# Side-chain swaps in a nanobody against nitrogen regulatory protein P-II

The site on alphaproteobacterial nitrogen regulatory protein P-II posed a problem of mixed chemistry. Leucines, an alanine and a tryptophan lay among threonines and charged residues, so a binder had to cover nonpolar surface without stranding polar groups away from water. All structures and binding outcomes described here came from computation, not from experiment.

Target sequence: MIETVTRKRIEILADTALLTRVTDAIERADITGWSVTPVLSGKGSDGHWREERVMGTDKVIVLTIAAEDKAMALAEDLAPVLTKYGFILSMWDVQVIRGERF

Starting nanobody: QVQLVESGGGLVQAGGSLRLSCAASGFIPGILVDAWYRQAPGKEREWVAAIAARSGSTKYADSVKGRFTISRDNAKNTVYLQMNSLKPEDTAVYYCYVHASSKYWGQGTQVTVSA

Here is the predicted structure of the unmutated complex.
């Protein structure tokens, strides 16, 4: 029988140059892991990121999973950064196998 | 194996300038961000500046904005921090940081700014 626990999956769309601000906040929230994926292209509602030229990745998506209290702490820690730079933080409930690691 | 080596630190009087360098020994594939952090005695390590490796977009901590400039020389695989109008408050060990497939830290270089 596989046991699961409910956790928050967190996705943060951010400027690449500010990646360490996001990962520092994740670590301050005592969240043990995260993944970063570069965004090849996209179009946002509050800004645009062009694709006429291949200059490199200006945006990343940072992904993590955390217990709800840590997820909320992370969101509160990042709130000024989200507002100032227009990042998008979203989260939703997921079932996690081996959830004691998160 | 990858090592980051900072250089360019030293003792300088207030109002002076220093240029820090961070050279990578070995190849680091997939670099997303080069950054500088600093740590003053008894304080937590703090972010100073960052550059997105491919686009060249830069960001700075408010305390250094207008005085410090981060740049990258792709041919030399070296990132720089030009520090102007230095203040005693800038005294710290400065660390180079690279975010790629892993996180890489240098050993640090001391910057001391006398009044």
């Amino acid at each position: 029988m596989i046991e699961t626990v409910t956790r928050k999956r967190i996705e943060i769309l951010a400027d690449t140059a500010l990646l360490t601000r996001v990962t520092d906040a994740i670590e301050r929230a005592d969240i043990t892991g995260w993944s970063v994926t570069p965004v090849l292209s996209g179009k946002g509602s509050d800004g645009h990121w062009r694709e006429e030229r291949v200059m490199g990745t200006d945006k990343v998506i940072v992904l993590t999973i955390a217990a709800e209290d840590k997820a909320m702490a992370l969101a509160e820690d990042l709130a000024p950064v989200l507002t100032k730079y227009g990042f998008i933080l979203s989260m939703w409930d997921v079932q996690v196998i081996r959830g004691e690691r998160f | 194996q990858v090592q980051l080596v900072e250089s360019g630190g030293g003792l300088v009087q207030a109002g002076g300038s220093l240029r820090l360098s961070c050279a990578a020994s070995g190849f680091i594939p997939g670099i997303l961000v080069d950054a500088w952090y600093r740590q003053a005695p008894g304080k937590e390590r703090e972010w100073v500046a960052a550059i997105a490796a491919r686009s060249g977009s830069t960001k700075y901590a408010d305390s250094v904005k207008g005085r410090f400039t981060i740049s990258r020389d792709n041919a030399k695989n070296t990132v720089y921090l030009q520090m102007n109008s230095l203040k005693p408050e800038d005294t710290a060990v400065y660390y180079c940081y690279v975010h790629a497939s892993s996180k890489y830290w240098g050993q640090g270089t001391q910057v001391t700014v006398s009044a």

Residues were numbered sequentially along each chain, not by an antibody convention. Each round applied one or two swaps to the parent sequence, meaning the best nanobody so far. Residues belong to the nanobody unless marked as the target's.

## CDR2 and neighbouring CDR1

Round 1 made the swap A50Q in CDR2, where the alanine only grazed target A17. Against the parent sequence, the variant lost on predicted affinity and was dropped. It could not be placed confidently on the target, perhaps because a long, polar glutamine found neither room nor a hydrogen-bond partner there.

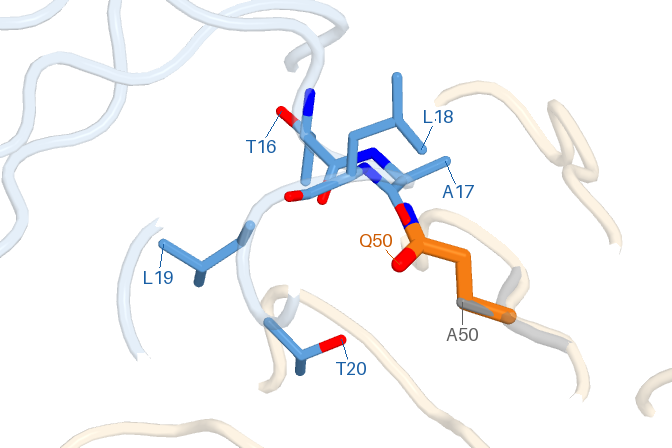
A50Q near target T16–T20, with the variant laid onto the parent's pose, the old side chain gray, the new one orange and target residues blue. In every panel, a dashed line is a polar contact in that particular model; a bond that most other predictions lack is treated as absent in the text.

Round 2 tested S57N, at a CDR2 serine in faint contact with target A17 and D58. The swap was expected to strengthen the complex, and it was carried forward. N57 lay against target D58 and hydrogen-bonded to it, suggesting that the amide reached an acidic partner that the shorter serine had not engaged.

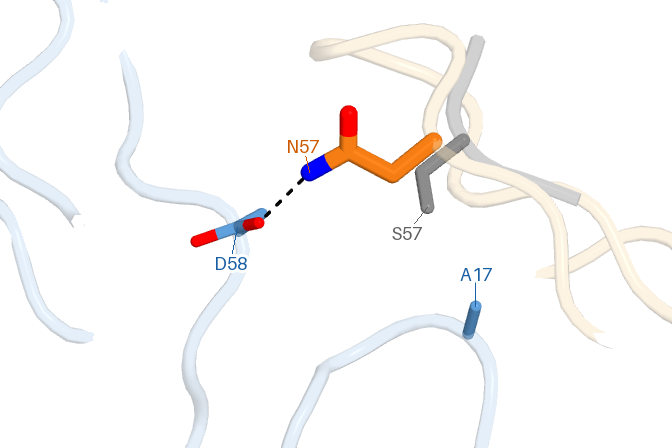
S57N with target A17 and D58.

Round 3 combined L32S + S55I. In CDR1, L32 had rested on target L19, while S55 in CDR2 had met target D58. Predicted binding was far weaker than that of the parent sequence, and both swaps were discarded. No reliable pose emerged. Removing a leucine–leucine contact and putting hydrocarbon beside a carboxylate were both plausible costs, but they were not separated.

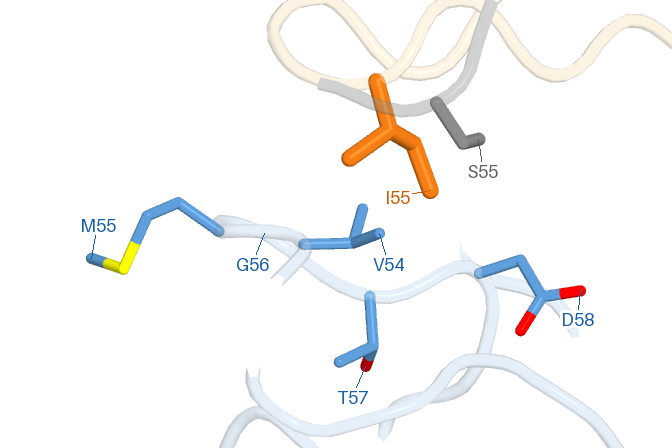
S55I beside target V54–D58.

## The surface around target A17 and L19

Round 4 introduced K59Y + H99Y. In CDR2, K59 had formed a salt bridge with target D15 and contacted target A17 and L18; in CDR3, H99 had leaned on target L19 and W34. Relative to the parent sequence, the variant was predicted to bind far more tightly, and both swaps were kept.

Y59 hydrogen-bonded to target D15 and covered target D15, A17 and L18. Y99 spread across target L19, T20, T23 and V36 and hydrogen-bonded to target W34, which K103 no longer touched. A ring with a polar tip plausibly suited both mixed patches, although neither swap could take the credit alone.

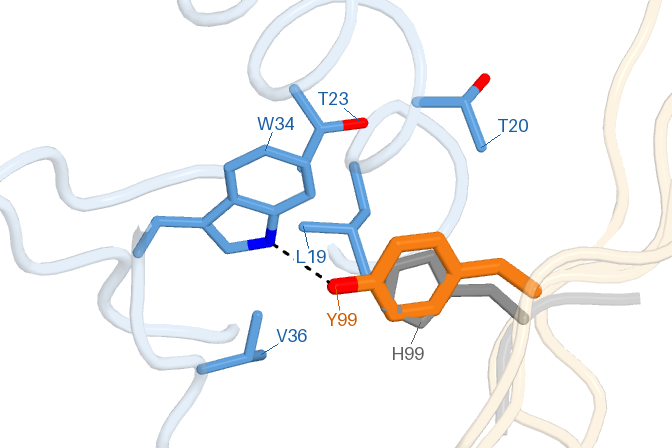
H99Y among target L19, T20, T23, W34 and V36.

Round 5 paired V33T + Y59W. V33 in CDR1 had contacted target T16, L19 and T20, and Y59 held the contacts just described. The pair sharply lowered computed affinity and was rejected. The complex could not be modelled with confidence. Threonine added a hydroxyl near a leucine, and tryptophan replaced a phenol with a larger ring system; either might have disturbed the fit.

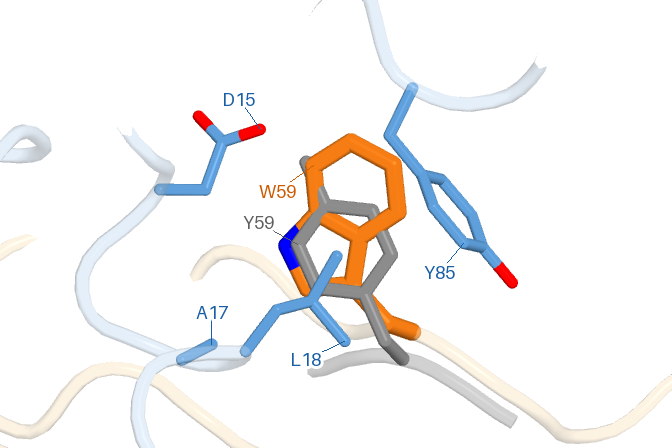
Y59W with target D15, A17, L18 and Y85.

Round 6 examined I51P, at a CDR2 residue that scarcely reached target A17. For this swap, predicted binding was much lower, and the parent sequence stood. No dependable pose was found. So marginal a contact did not explain the loss; proline, which lacks a backbone NH and restricts the chain, may have distorted the base of CDR2.

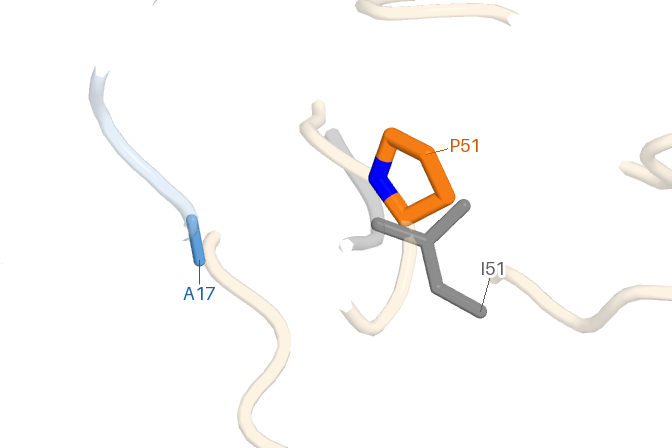
I51P near target A17.

Round 7 made A50I + R54I in CDR2. A50 had brushed target A17, and R54 had formed a salt bridge with target D58. The variant lost heavily to the parent sequence on predicted affinity and was set aside. Its placement was uncertain. Crowding at position 50 would agree with round 1, but removal of the charge pair could also have been responsible.

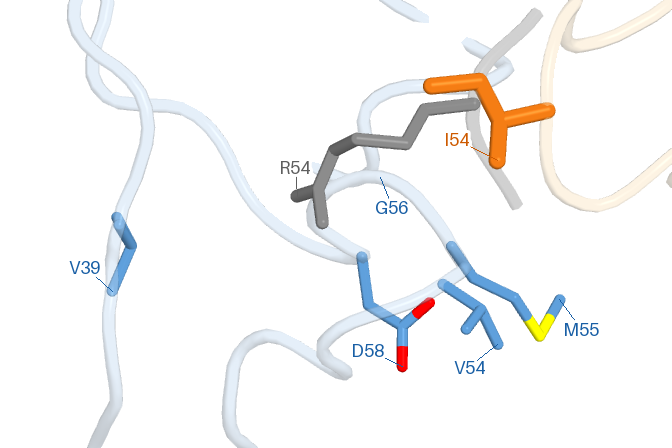
R54I with target V39, V54, M55, G56 and D58.

## Contacts with target D15, D58 and W34

Round 8 tested S55D + Y59A. S55 had touched and hydrogen-bonded to target D58, while Y59 had bonded to target D15 and lain over target A17 and L18. The swaps were expected to leave the complex about as strong as before, and they were not adopted.

D55 hydrogen-bonded to the backbone of target D58, and R54 gained contact with that residue. A59 touched only target L18. The tie despite these lost contacts suggested that Y59 was dispensable in this setting, unless the changes near target D58 compensated.

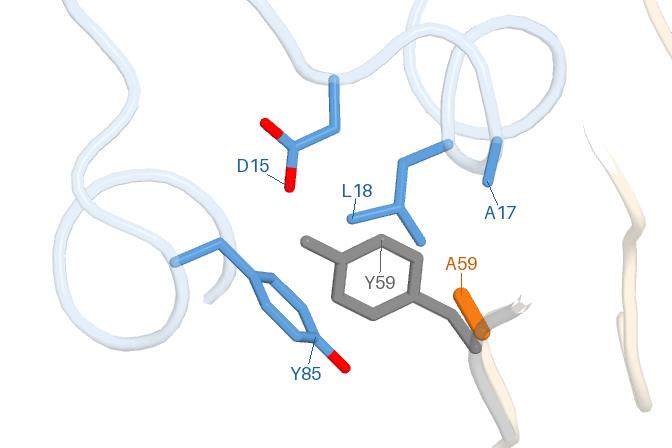
Y59A with target D15, A17, L18 and Y85.

Round 9 made Y99F, removing the hydroxyl from a residue that contacted target L19, T20, T23 and V36 and hydrogen-bonded to target W34. Modelled binding was weaker than that of the parent sequence, so tyrosine stayed. F99 touched all of these residues but made no hydrogen bond, and N57 gained one to target D58. Because the ring contacts survived, the loss pointed to the hydroxyl.

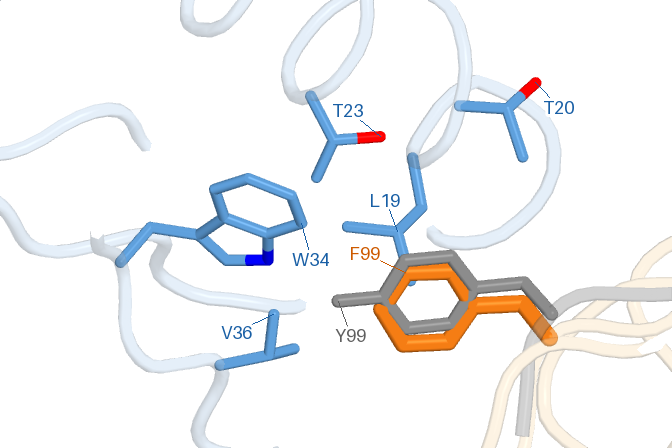
Y99F among target L19, T20, T23, W34 and V36.

Round 10 tested Y59W alone, again replacing the tyrosine that met target D15, A17 and L18. Compared with the parent sequence, the variant was predicted to bind far more weakly and was discarded. It had no trustworthy pose. This swap was therefore sufficient for a loss like that of round 5, leaving the effect of V33T unknown. Since alanine had been tolerated alongside S55D, excess bulk seemed a likelier cause than the missing hydroxyl.

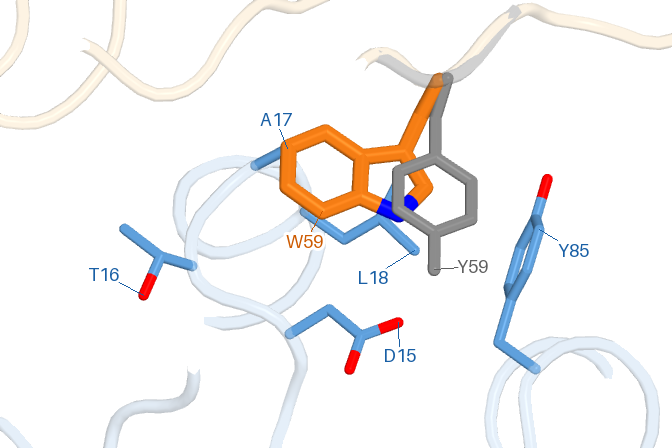
Y59W near target D15–L18 and Y85, with the variant laid onto the parent's pose.

Round 11 combined A35V + K103R. A35 in CDR1 had hardly contacted target T20, and K103 in CDR3 had formed a salt bridge with target E27. Together the swaps raised predicted affinity, and both entered the parent sequence.

V35 sat against target T20, while R103 lay on target W34 without the salt bridge. Framework W47 gained a hydrogen bond to target T20; V33 and Y99 lost contact with that threonine, and V33 also left target T16. Valine may have filled a small gap, and arginine's flat guanidinium group may have suited the indole, but their shares were unresolved.

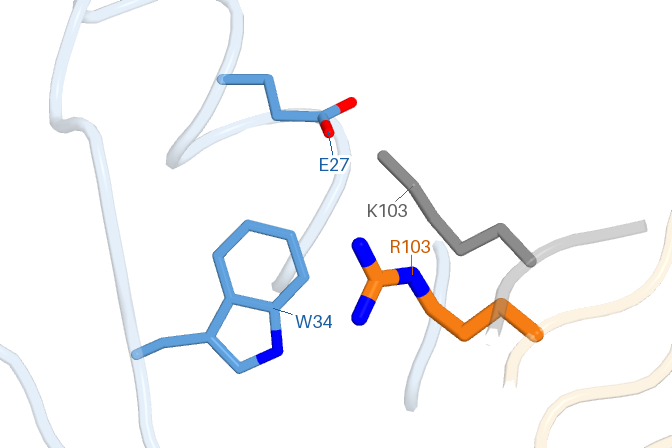
K103R with target E27 and W34.

Round 12 made Y99D, where the tyrosine now covered target L19 and V36 and hydrogen-bonded to target W34. For this swap, computed binding was lower, and it was not kept. D99 only skimmed target L19 and T20, although R103 gained a salt bridge with target E27. A short, charged side chain apparently replaced neither the ring's coverage nor the hydroxyl's reach.

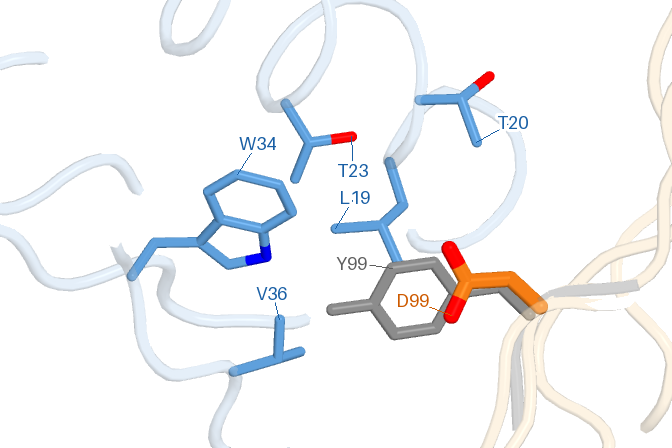
Y99D among target L19, T20, T23, W34 and V36.

## CDR1 and CDR2 along target T16–T20

Round 13 paired A52I + S55D in CDR2. A52 had nestled against target T16 and A17, and S55 against target D58. The variant fell far behind the parent sequence on predicted affinity and was rejected.

I52 kept the alanine's partners, but D55 barely reached target V54 and T57. V33 lost target A17 and L19, and V35 lost target T20, while Y37, W47 and A50 made new contacts with target T20 or A17. The larger isoleucine may have wedged CDR1 away, though this round did not isolate it.

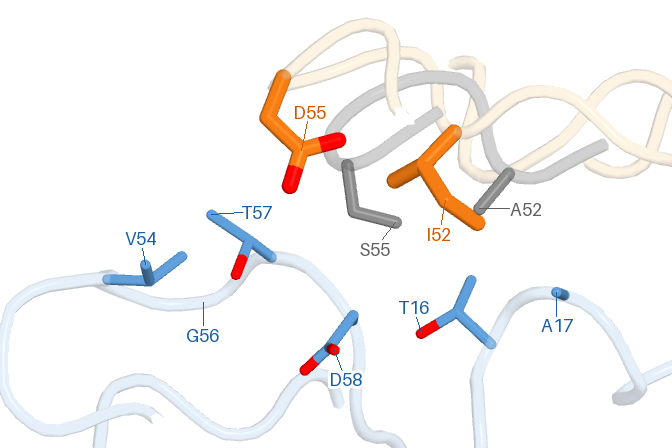
A52I + S55D with target T16, A17, V54 and G56–D58.

Round 14 made L32F + V33A in CDR1. Both original residues had touched target L19, and V33 also met target A17. The swaps were expected to weaken the complex greatly, and neither was retained.

The nanobody shifted, with F32 on target T16 and T57 and A33 on target A17 alone. V35 and W47 lost their interactions with target T20, and A52 left target T16. New hydrogen bonds from R54 to the target M55 backbone and from the Y60 backbone to target K84 did not offset this. The aliphatic pair had probably helped seat the nanobody on target L19.

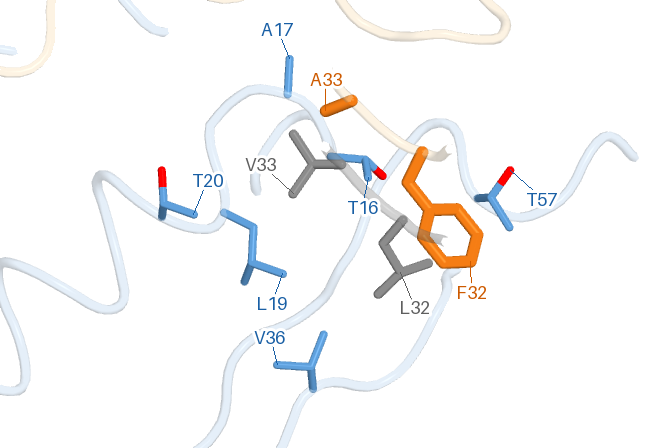
L32F + V33A with target T16, A17, L19, T20, V36 and T57.

Round 15 tested S55D alone, at the serine resting on target D58. Predicted binding was on par with that of the parent sequence, which was retained. D55 kept that contact and hydrogen-bonded to the backbone of target D58, possibly balancing repulsion between the two acids. The tie implicated A52I, alone or in combination, in the loss of round 13.

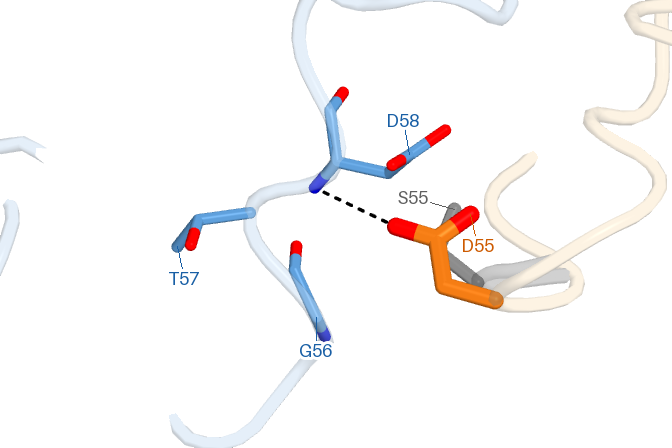
S55D beside target G56, T57 and D58.

Round 16 made Y59K, restoring the starting residue where tyrosine hydrogen-bonded to target D15 and contacted target D15, A17, L18 and Y85. Relative to the parent sequence, the variant was predicted to bind far more weakly and was dropped. The pose changed, leaving K59 against target E68. Lysine had paired with target D15 earlier, and alanine had been tolerated in round 8, so the lost contacts alone did not explain the result; the surrounding sequence may have mattered.

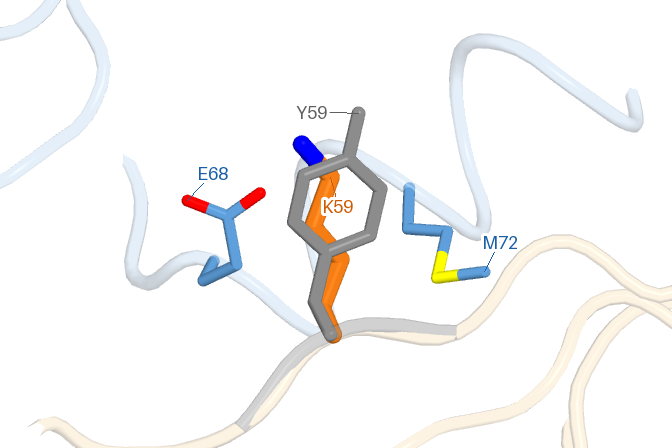
Y59K with target E68 and M72, with the parent laid onto the variant's pose.

Round 17 combined L32T + V35Y, at CDR1 residues that had contacted target L19 and T20, respectively. The pair steeply lowered predicted affinity and was discarded. No credible pose was obtained. Threonine offered less nonpolar surface than leucine, and tyrosine may have overfilled the space beside target T20, but neither was tested alone.

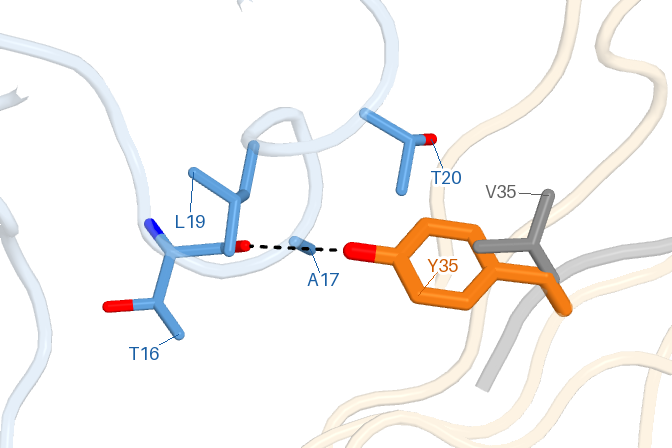
V35Y near target T16, A17, L19 and T20.

## The assembled interface

The best design came from round 11 and carried A35V + S57N + K59Y + H99Y + K103R. Its interface was modelled with confidence, and it was predicted to bind far better than the starting nanobody.

Final nanobody: QVQLVESGGGLVQAGGSLRLSCAASGFIPGILVDVWYRQAPGKEREWVAAIAARSGNTYYADSVKGRFTISRDNAKNTVYLQMNSLKPEDTAVYYCYVYASSRYWGQGTQVTVSA

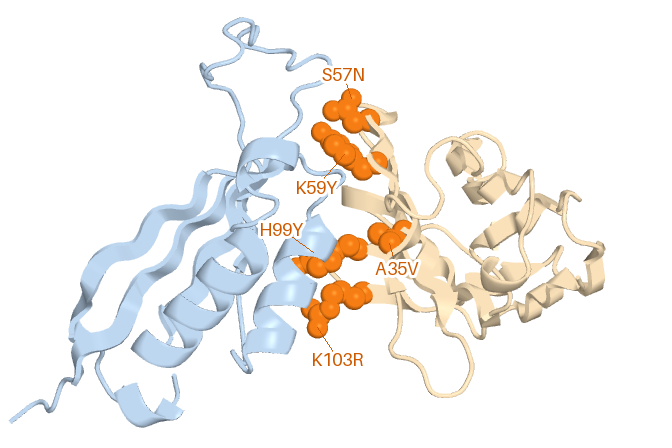
The whole final complex, with the target pale blue, the nanobody pale orange and side chains that differ from the start as orange spheres.

The predictions favored close cover of target T16–T20 by modest nonpolar side chains: L32 and V33 at target L19, V35 at target T20, and alanines at positions 50 and 52. Framework Y37 and W47 hydrogen-bonded to target T20, and R45 and D62 paired with target D24 and K84, though none of these was varied.

Around this centre, the predictions favored side chains able to pack and hydrogen-bond. Y99 spanned target L19, V36 and W34 and outperformed both phenylalanine and aspartate. N57 supplied an amide, which in the final model bonded to target D15 and the target G56 backbone. Y59 suited target D15–L18, although alanine tied with it when accompanied by S55D. R103 on target W34 was favored together with V35, and position 55 accepted serine or aspartate.

The predictions argued against Q50, P51, W59 and, in the final background, K59. With less certainty, because the swaps came in pairs, they also disfavored large residues at positions 35, 50 and 52 and changes to the aliphatic pair over target L19.